The starting design is a 67-residue minibinder that lays three strands and a helix against ribosomal RNA small subunit methyltransferase D from a Betaproteobacteria bacterium. The structures and effects on binding described here all come from computation, not experiment.

Target sequence: MRQTLFNWLGQELHGKTCLDLFAGSGALGFEALSRGSPAVVMVEQNPAVYRALSSNAALLNATRARLLRMDARQFLAQNVQRFEVIFLDPPYGQGWLEKLLPLLGSHLATGGVVYAEAEHELADLPNWRVFKHGKAGGVHYHLLKCADET

Starting design: MEKLLVIYDLIDKNGKIFPGAIVIPVKNEKEAEKVAEEIEKIFEKNKSLRRLIIFNPRFLRRFRRRR

Co-folded model of the target and the binder:
């Protein structure tokens, strides 16, 4: 699953800053750093999960990770940075994809992509084009580009 | 002394995520590879596994040296 994602993004992420909006333990963001991403912003709202994320960053000495204990929508409302890759791996069944996808376009650098995980294949997404899709077990993973290139 | 770092997320039936980390001391890269394979087998049997990453010593050195 993660190997397929990084095959799609490239095995190395030099020059590609990343945002991990639902960081959890930090696995995706830390892997991006290990593949050469110069900086990853990791957002996690849950205090206990954030403490684990912070502890993991310390164990890795992940000086290029910026950890933020924030709600994902709160982060997007104040963020002015654009990212080459956004990891969107929210808790399932809570409508996060529908809430956040309309907001992400203005947070992508030119040519940037969103990696999205869902319990089902994503379809009929306003303003987004799915250009890669895979399935592993009950998880569907996608690479998205903004459809509005004008 | 080298180390192997295991970072994981487990998810329960209600969708609650339980993150964690395990630090395992290892003598060298070869031991790290053997231990990592054993850890992967154990975690792959766990139906609650959502995410697993294992940093062996070689990857930990690359991680810290990325610019």
């Amino acid at each position: 699953m993660r190997q397929t994602l990084f095959n799609w993004l490239g095995q190395e992420l030099h020059g590609k800053t990343c945002l991990d909006l639902f960081a959890g333990s930090g696995a995706l963001g830390f892997e991006a750093l290990s593949r050469g991403s110069p900086a990853v912003v990791m957002v996690e709202q849950n205090p206990a999960v954030y403490r684990a994320l912070s502890s993991n960053a310390a164990l890795l000495n992940a000086t290029r990770a910026r950890l933020l204990r924030m709600d994902a929508r709160q982060f997007l409302a104040q963020n002015v940075q654009r990212f080459e890759v956004i990891f969107l791996d929210p808790p399932y069944g809570q409508g996060w994809l529908e809430k956040l996808l309309p907001l992400l376009g203005s947070h992508l650098a030119t040519g940037g992509v969103v990696y999205a995980e869902a319990e089902h294949e994503l379809a009929d997404l306003p303003n987004w084009r799915v250009f890669k899709h895979g399935k592993a077990g009950g998880v569907h993973y996608h690479l998205l580009k903004c459809a509005d290139e004008t | 002394m080298e180390k192997l770092l295991v970072i994981y997320d487990l998810i329960d039936k209600n969708g609650k995520i339980f993150p964690g980390a395990i630090v395992i001391p290892v003598k060298n890269e070869k031991e790290a590879e053997k231990v990592a394979e054993e850890i992967e087998k154990i975690f792959e049997k766990n139906k609650s596994l959502r995410r697993l990453i294992i940093f062996n010593p070689r990857f930990l050195r690359r991680f810290r040296r990325r610019r």

The binder's L5, I7, V23, F55 and F63 cover a largely hydrophobic target surface that includes F30, L59 and L60. Nearby, the binder's D9 hydrogen-bonds to the target's S25. On the third strand, R50 and R51 form salt bridges with the target's D89, and R51 also reaches the target's E117. Each candidate is compared with the parent sequence, the best design so far.

## Candidate 1

Changing D to Q at position 9, I to D at 53 and F to V at 63 compromises predicted affinity. No reliable pose emerges, so explanations rest on the parent's contacts. I53 lies against the target's A27 and E31, where aspartate would probably be repelled, though the other mutations may also contribute.

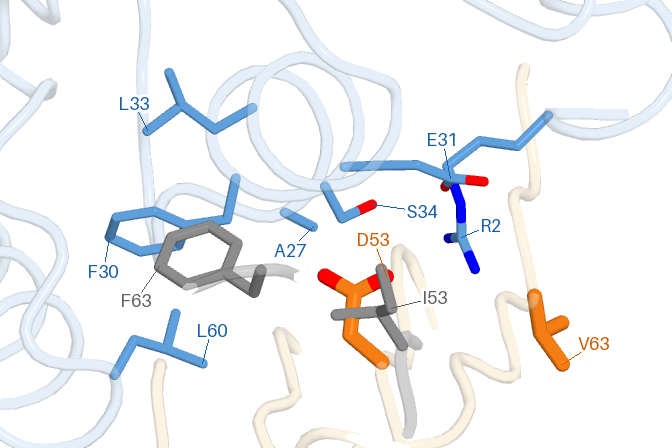
F to V at 63 and I to D at 53, overlaid on the parent's pose near target A27, F30 and E31, with old side chains gray, new ones orange and target residues blue. These views use one predicted model apiece and draw its polar contacts as dashes; the text counts only contacts that most of the models share.

## Candidate 2

Swapping L to F at position 5 and I to M at 7 makes the design bind worse in the model. Both first-strand residues touch the target's L60 in the parent. The replacements remain hydrophobic, yet their placement is uncertain, suggesting that shape matters too.

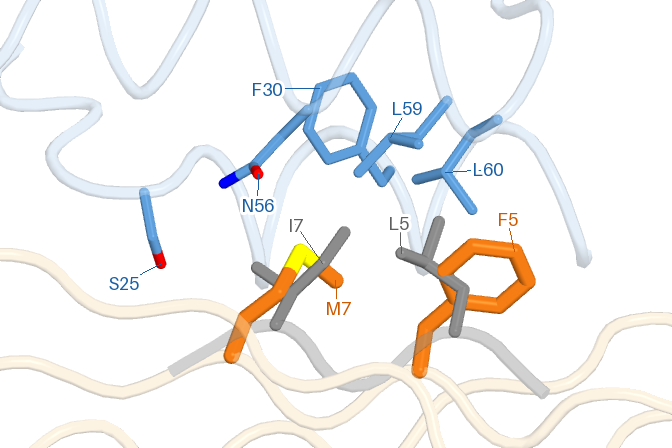
L to F at 5 and I to M at 7, with target F30, L59 and L60.

## Candidate 3

With I to E at position 7, L to M at 52 and R to E at 64, the computed bond is weaker than the parent's. I7 sits against the target's S25, N56 and L60, and burying a charge there is probably costly. Without a dependable pose, that remains a guess.

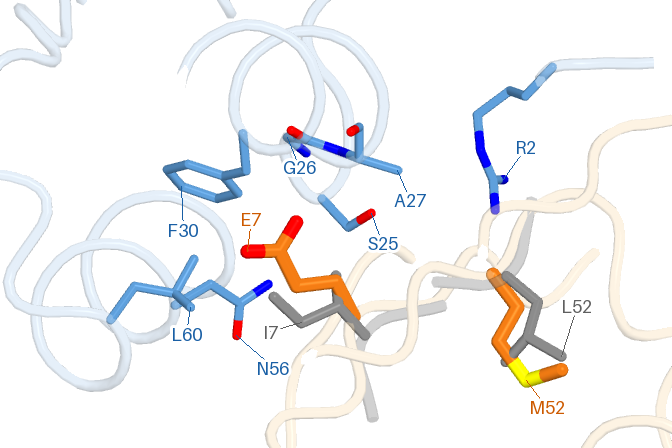
I to E at 7 and L to M at 52, overlaid on the parent's pose near target R2, S25 and L60.

## Candidate 4

According to the prediction, I to Q at position 7, R to E at 50 and R to I at 67 give poorer binding. The pose is unresolved, but glutamate at 50 would replace a salt bridge to the target's D89 with two facing negative charges.

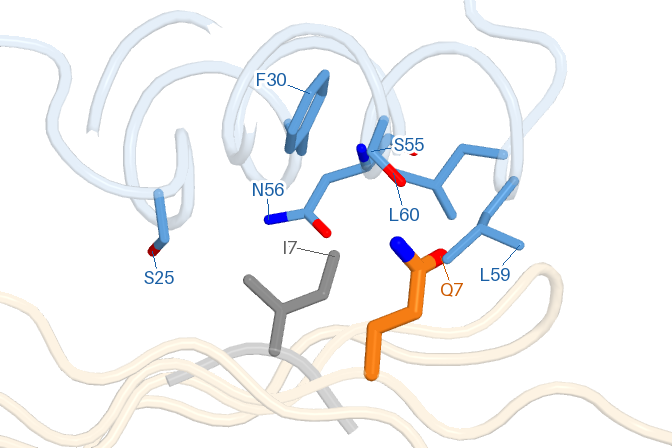
I to Q at 7, overlaid on the parent's pose near target S25, N56 and L60.

## Candidate 5

Mutating D to N at position 9, P to F at 19 and R to S at 64 lowers predicted affinity and leaves no convincing pose. Asparagine may alter the hydrogen bonds to the target's S25, while phenylalanine may crowd the spot where P19 meets the target's S25, V49 and A52.

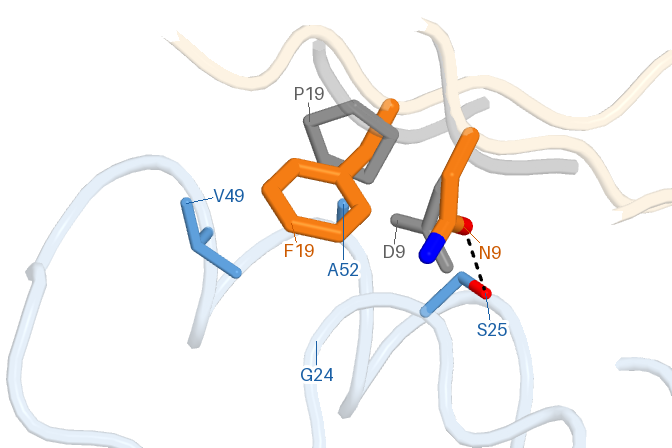
D to N at 9 and P to F at 19, with target S25, V49 and A52.

## Candidate 6

I to V at position 7, L to I at 52 and R to N at 66 make the modelled binding worse, with no settled pose. Valine shortens a packing side chain, and asparagine may not reach the backbone of the target's S34 as R66 does. The parent's L52 bonds to the target's R2 through its backbone, so the effect there is unclear.

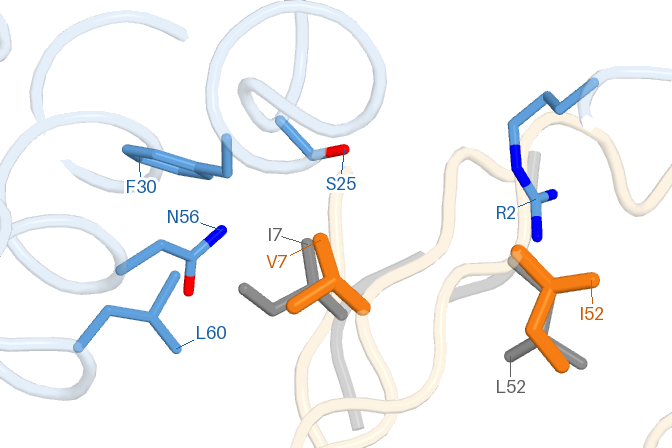
I to V at 7 and L to I at 52, with target R2, S25 and L60.

## Candidate 7

In the variant with F to Y at position 63 and R to K at 66, the predicted bond is weaker. F63 nestles among the target's F30, L33, S34, L60 and A62, where an added hydroxyl might fit poorly. The model cannot place this variant reliably, and lysine could share the blame.

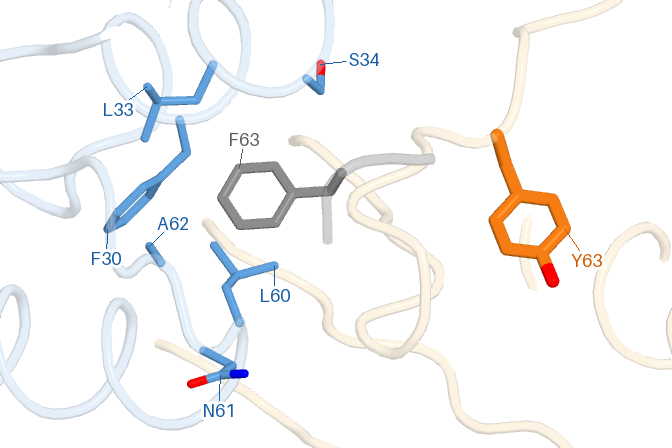
F to Y at 63, overlaid on the parent's pose near target F30, L33 and L60.

## Candidate 8

According to the prediction, F to I at position 63 and R to L at 66 leave binding about the same. The pose shifts, and neither new residue holds a steady contact. The binder's R62 now rests on the target's E31, though close to the like-charged R35. A different arrangement may compensate for the lost contacts. The parent sequence stays.

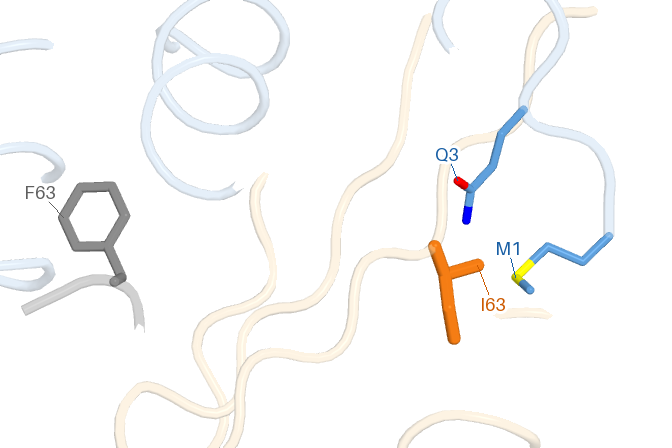
F to I at 63, with the old binder overlaid on the new pose near target M1 and Q3.

## Candidate 9

R to D at position 50, I to V at 53 and R to L at 66 reduce predicted affinity, and the pose is again uncertain. Leucine at 66 was tolerated in candidate 8, which points toward the third strand. As in candidate 4, an acid replaces the arginine facing the target's D89.

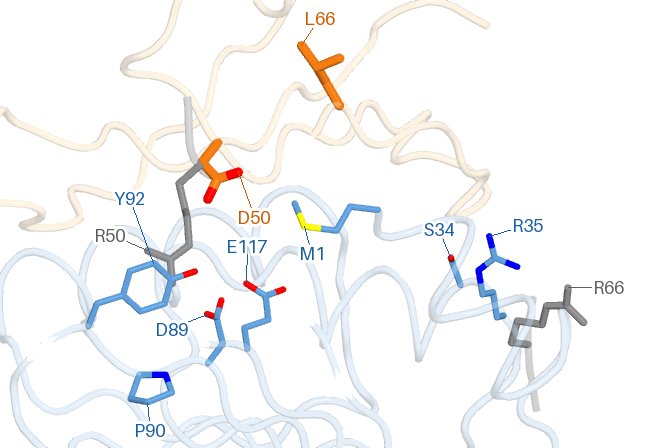
R to D at 50 and R to L at 66, overlaid on the parent's pose near target S34, D89 and Y92.

## Candidate 10

Changing K to F at position 3, I to H at 7 and R to H at 64 makes the design bind worse computationally, without a trustworthy pose. The parent's K3 and R64 have little or no contact, so suspicion falls on the polar ring introduced beside the target's L60 at binder position 7.

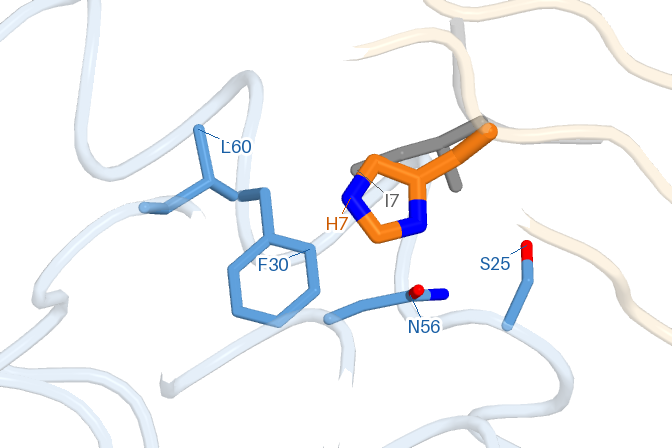
I to H at 7, overlaid on the parent's pose near target S25, N56 and L60.

## Candidate 11

With F to Y at position 18 and F to K at 59, the predicted bond is far stronger. Position 18 makes no steady contact before or after. On the binder's second helix, however, K59 replaces an unengaged phenylalanine and forms a salt bridge with the target's E31, despite the target's R35 nearby. Elsewhere, R62 settles against the target's S34 and R50 gains a backbone hydrogen bond to the target's R2.

The new charge pair is the likeliest explanation, although it is not tested alone. Both mutations enter the parent sequence.

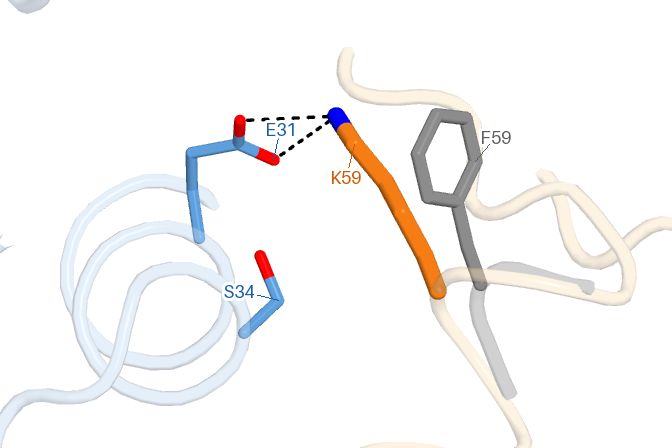
F to K at 59, with target E31 and S34.

## Candidate 12

According to the prediction, E to Q at position 44, R to S at 50 and F to N at 55 bind far worse than the new parent. No credible pose remains. Serine cannot reproduce R50's salt bridge to the target's D89, and asparagine gives up the ring covering the target's F30 and L60.

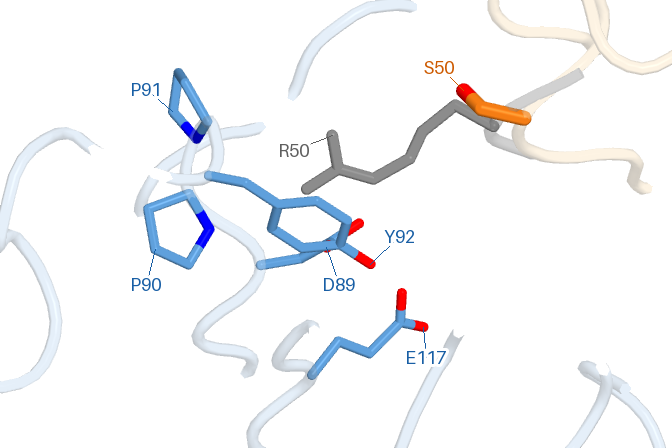
R to S at 50, overlaid on the parent's pose near target D89, P90 and Y92.

## Candidate 13

I to T at position 7, I to Y at 17 and R to Q at 62 sharply cut predicted affinity, leaving the placement in doubt. Threonine offers less hydrophobic surface to the target's F30 and L60. Glutamine lacks the charge for the salt bridge that R62 now makes with the target's E12.

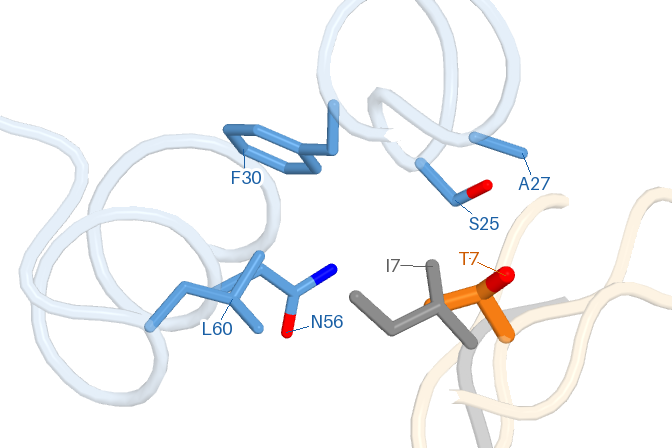
I to T at 7, with target A27, F30 and L60.

## Candidate 14

I to M at position 17, F to L at 55 and R to H at 62 make modelled binding much worse, with no firm pose. Positions 55 and 62 each featured in an earlier large drop. Leucine may cover the target's F30 less fully, and histidine is a short, mostly neutral substitute opposite the target's E12.

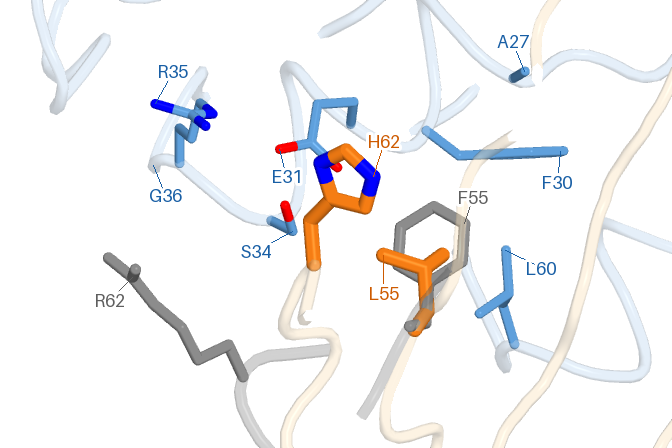
F to L at 55 and R to H at 62, overlaid on the parent's pose near target F30, S34 and L60.

## Candidate 15

In the variant with L to V at position 5, I to Q at 17 and R to Q at 64, the computed bond is stronger. V5 keeps contact with the target's L59 and L60, and Q17 rests on the target's V49, which isoleucine only grazed. Q64 still just brushes the target's N61, while I7 loses the target's F30. These small changes do not clearly explain the gain. All three mutations carry forward.

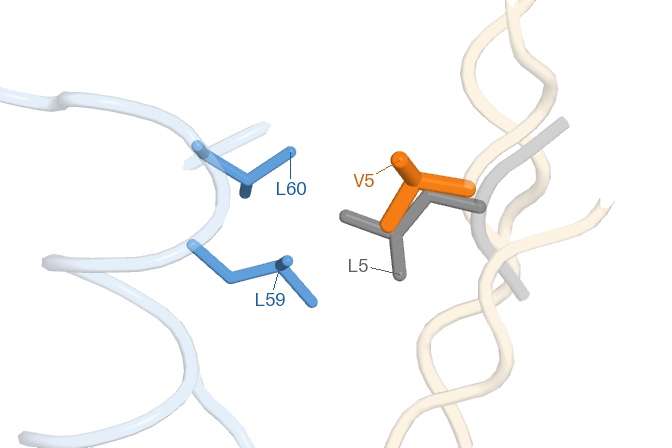
L to V at 5, with target L59 and L60.

## Candidate 16

According to the prediction, Y to Q at position 8, L to E at 52 and L to G at 60 give far poorer binding and no dependable pose. The parent's Y8 bonds to the target's S25 through its backbone, and the two leucines hardly reach the target. The contacts explain little, though glycine may destabilize the binder's helix.

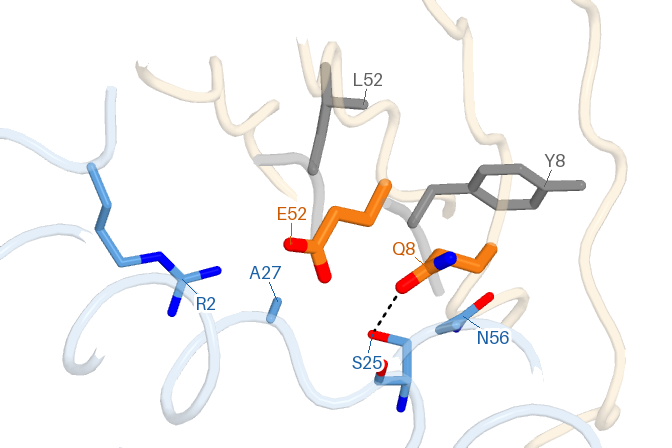
Y to Q at 8 and L to E at 52, with target R2 and S25.

## Candidate 17

I to L at position 7, P to A at 19 and I to A at 53 boost predicted affinity. L7 keeps the target's S25 and N56 and regains F30, while losing A27 and L60. The alanines touch less than their predecessors: A19 retains only the target's S25, and A53 only the target's A27. Trimming them may let the strands seat better, but no mutation can be credited alone. All three are kept.

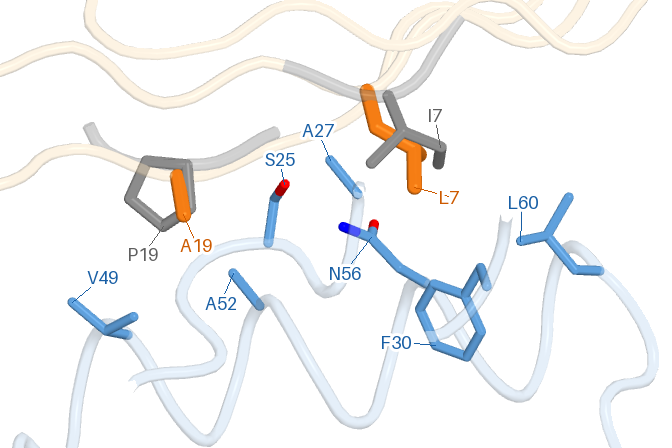
I to L at 7 and P to A at 19, with target S25, F30 and N56.

## What this target wants

Candidate 17 is the best design overall, with a confidently modelled interface and far better predicted binding than the start.

Final design: MEKLVVLYDLIDKNGKQYAGAIVIPVKNEKEAEKVAEEIEKIFEKNKSLRRLAIFNPRKLRRFQRRR

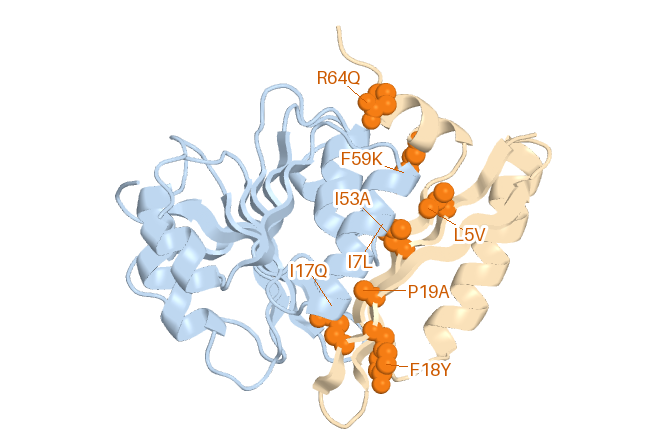
The final complex, with the target pale blue, the binder pale orange and side chains that differ from the start as orange spheres.

The predictions favor a hydrophobic center over the target's F30, L59 and L60: valine at binder positions 5 and 23, leucine at 7, and phenylalanine at 55 and 63, although a shifted pose manages without F63. Small alanines suit 19 and 53, and D9 supplies hydrogen bonds to the target's S25.

Around that center, they favor long, positive side chains facing the target's acids: R50 and R51 at D89, R51 also at E117, K59 at E31 and R62 at E12.

They disfavor polar residues at binder position 7, aromatic rings at 5 and 19, acids at 50 and 53, and replacing F55 or R62. Because every candidate combines mutations, these preferences are inferred from groups of changes.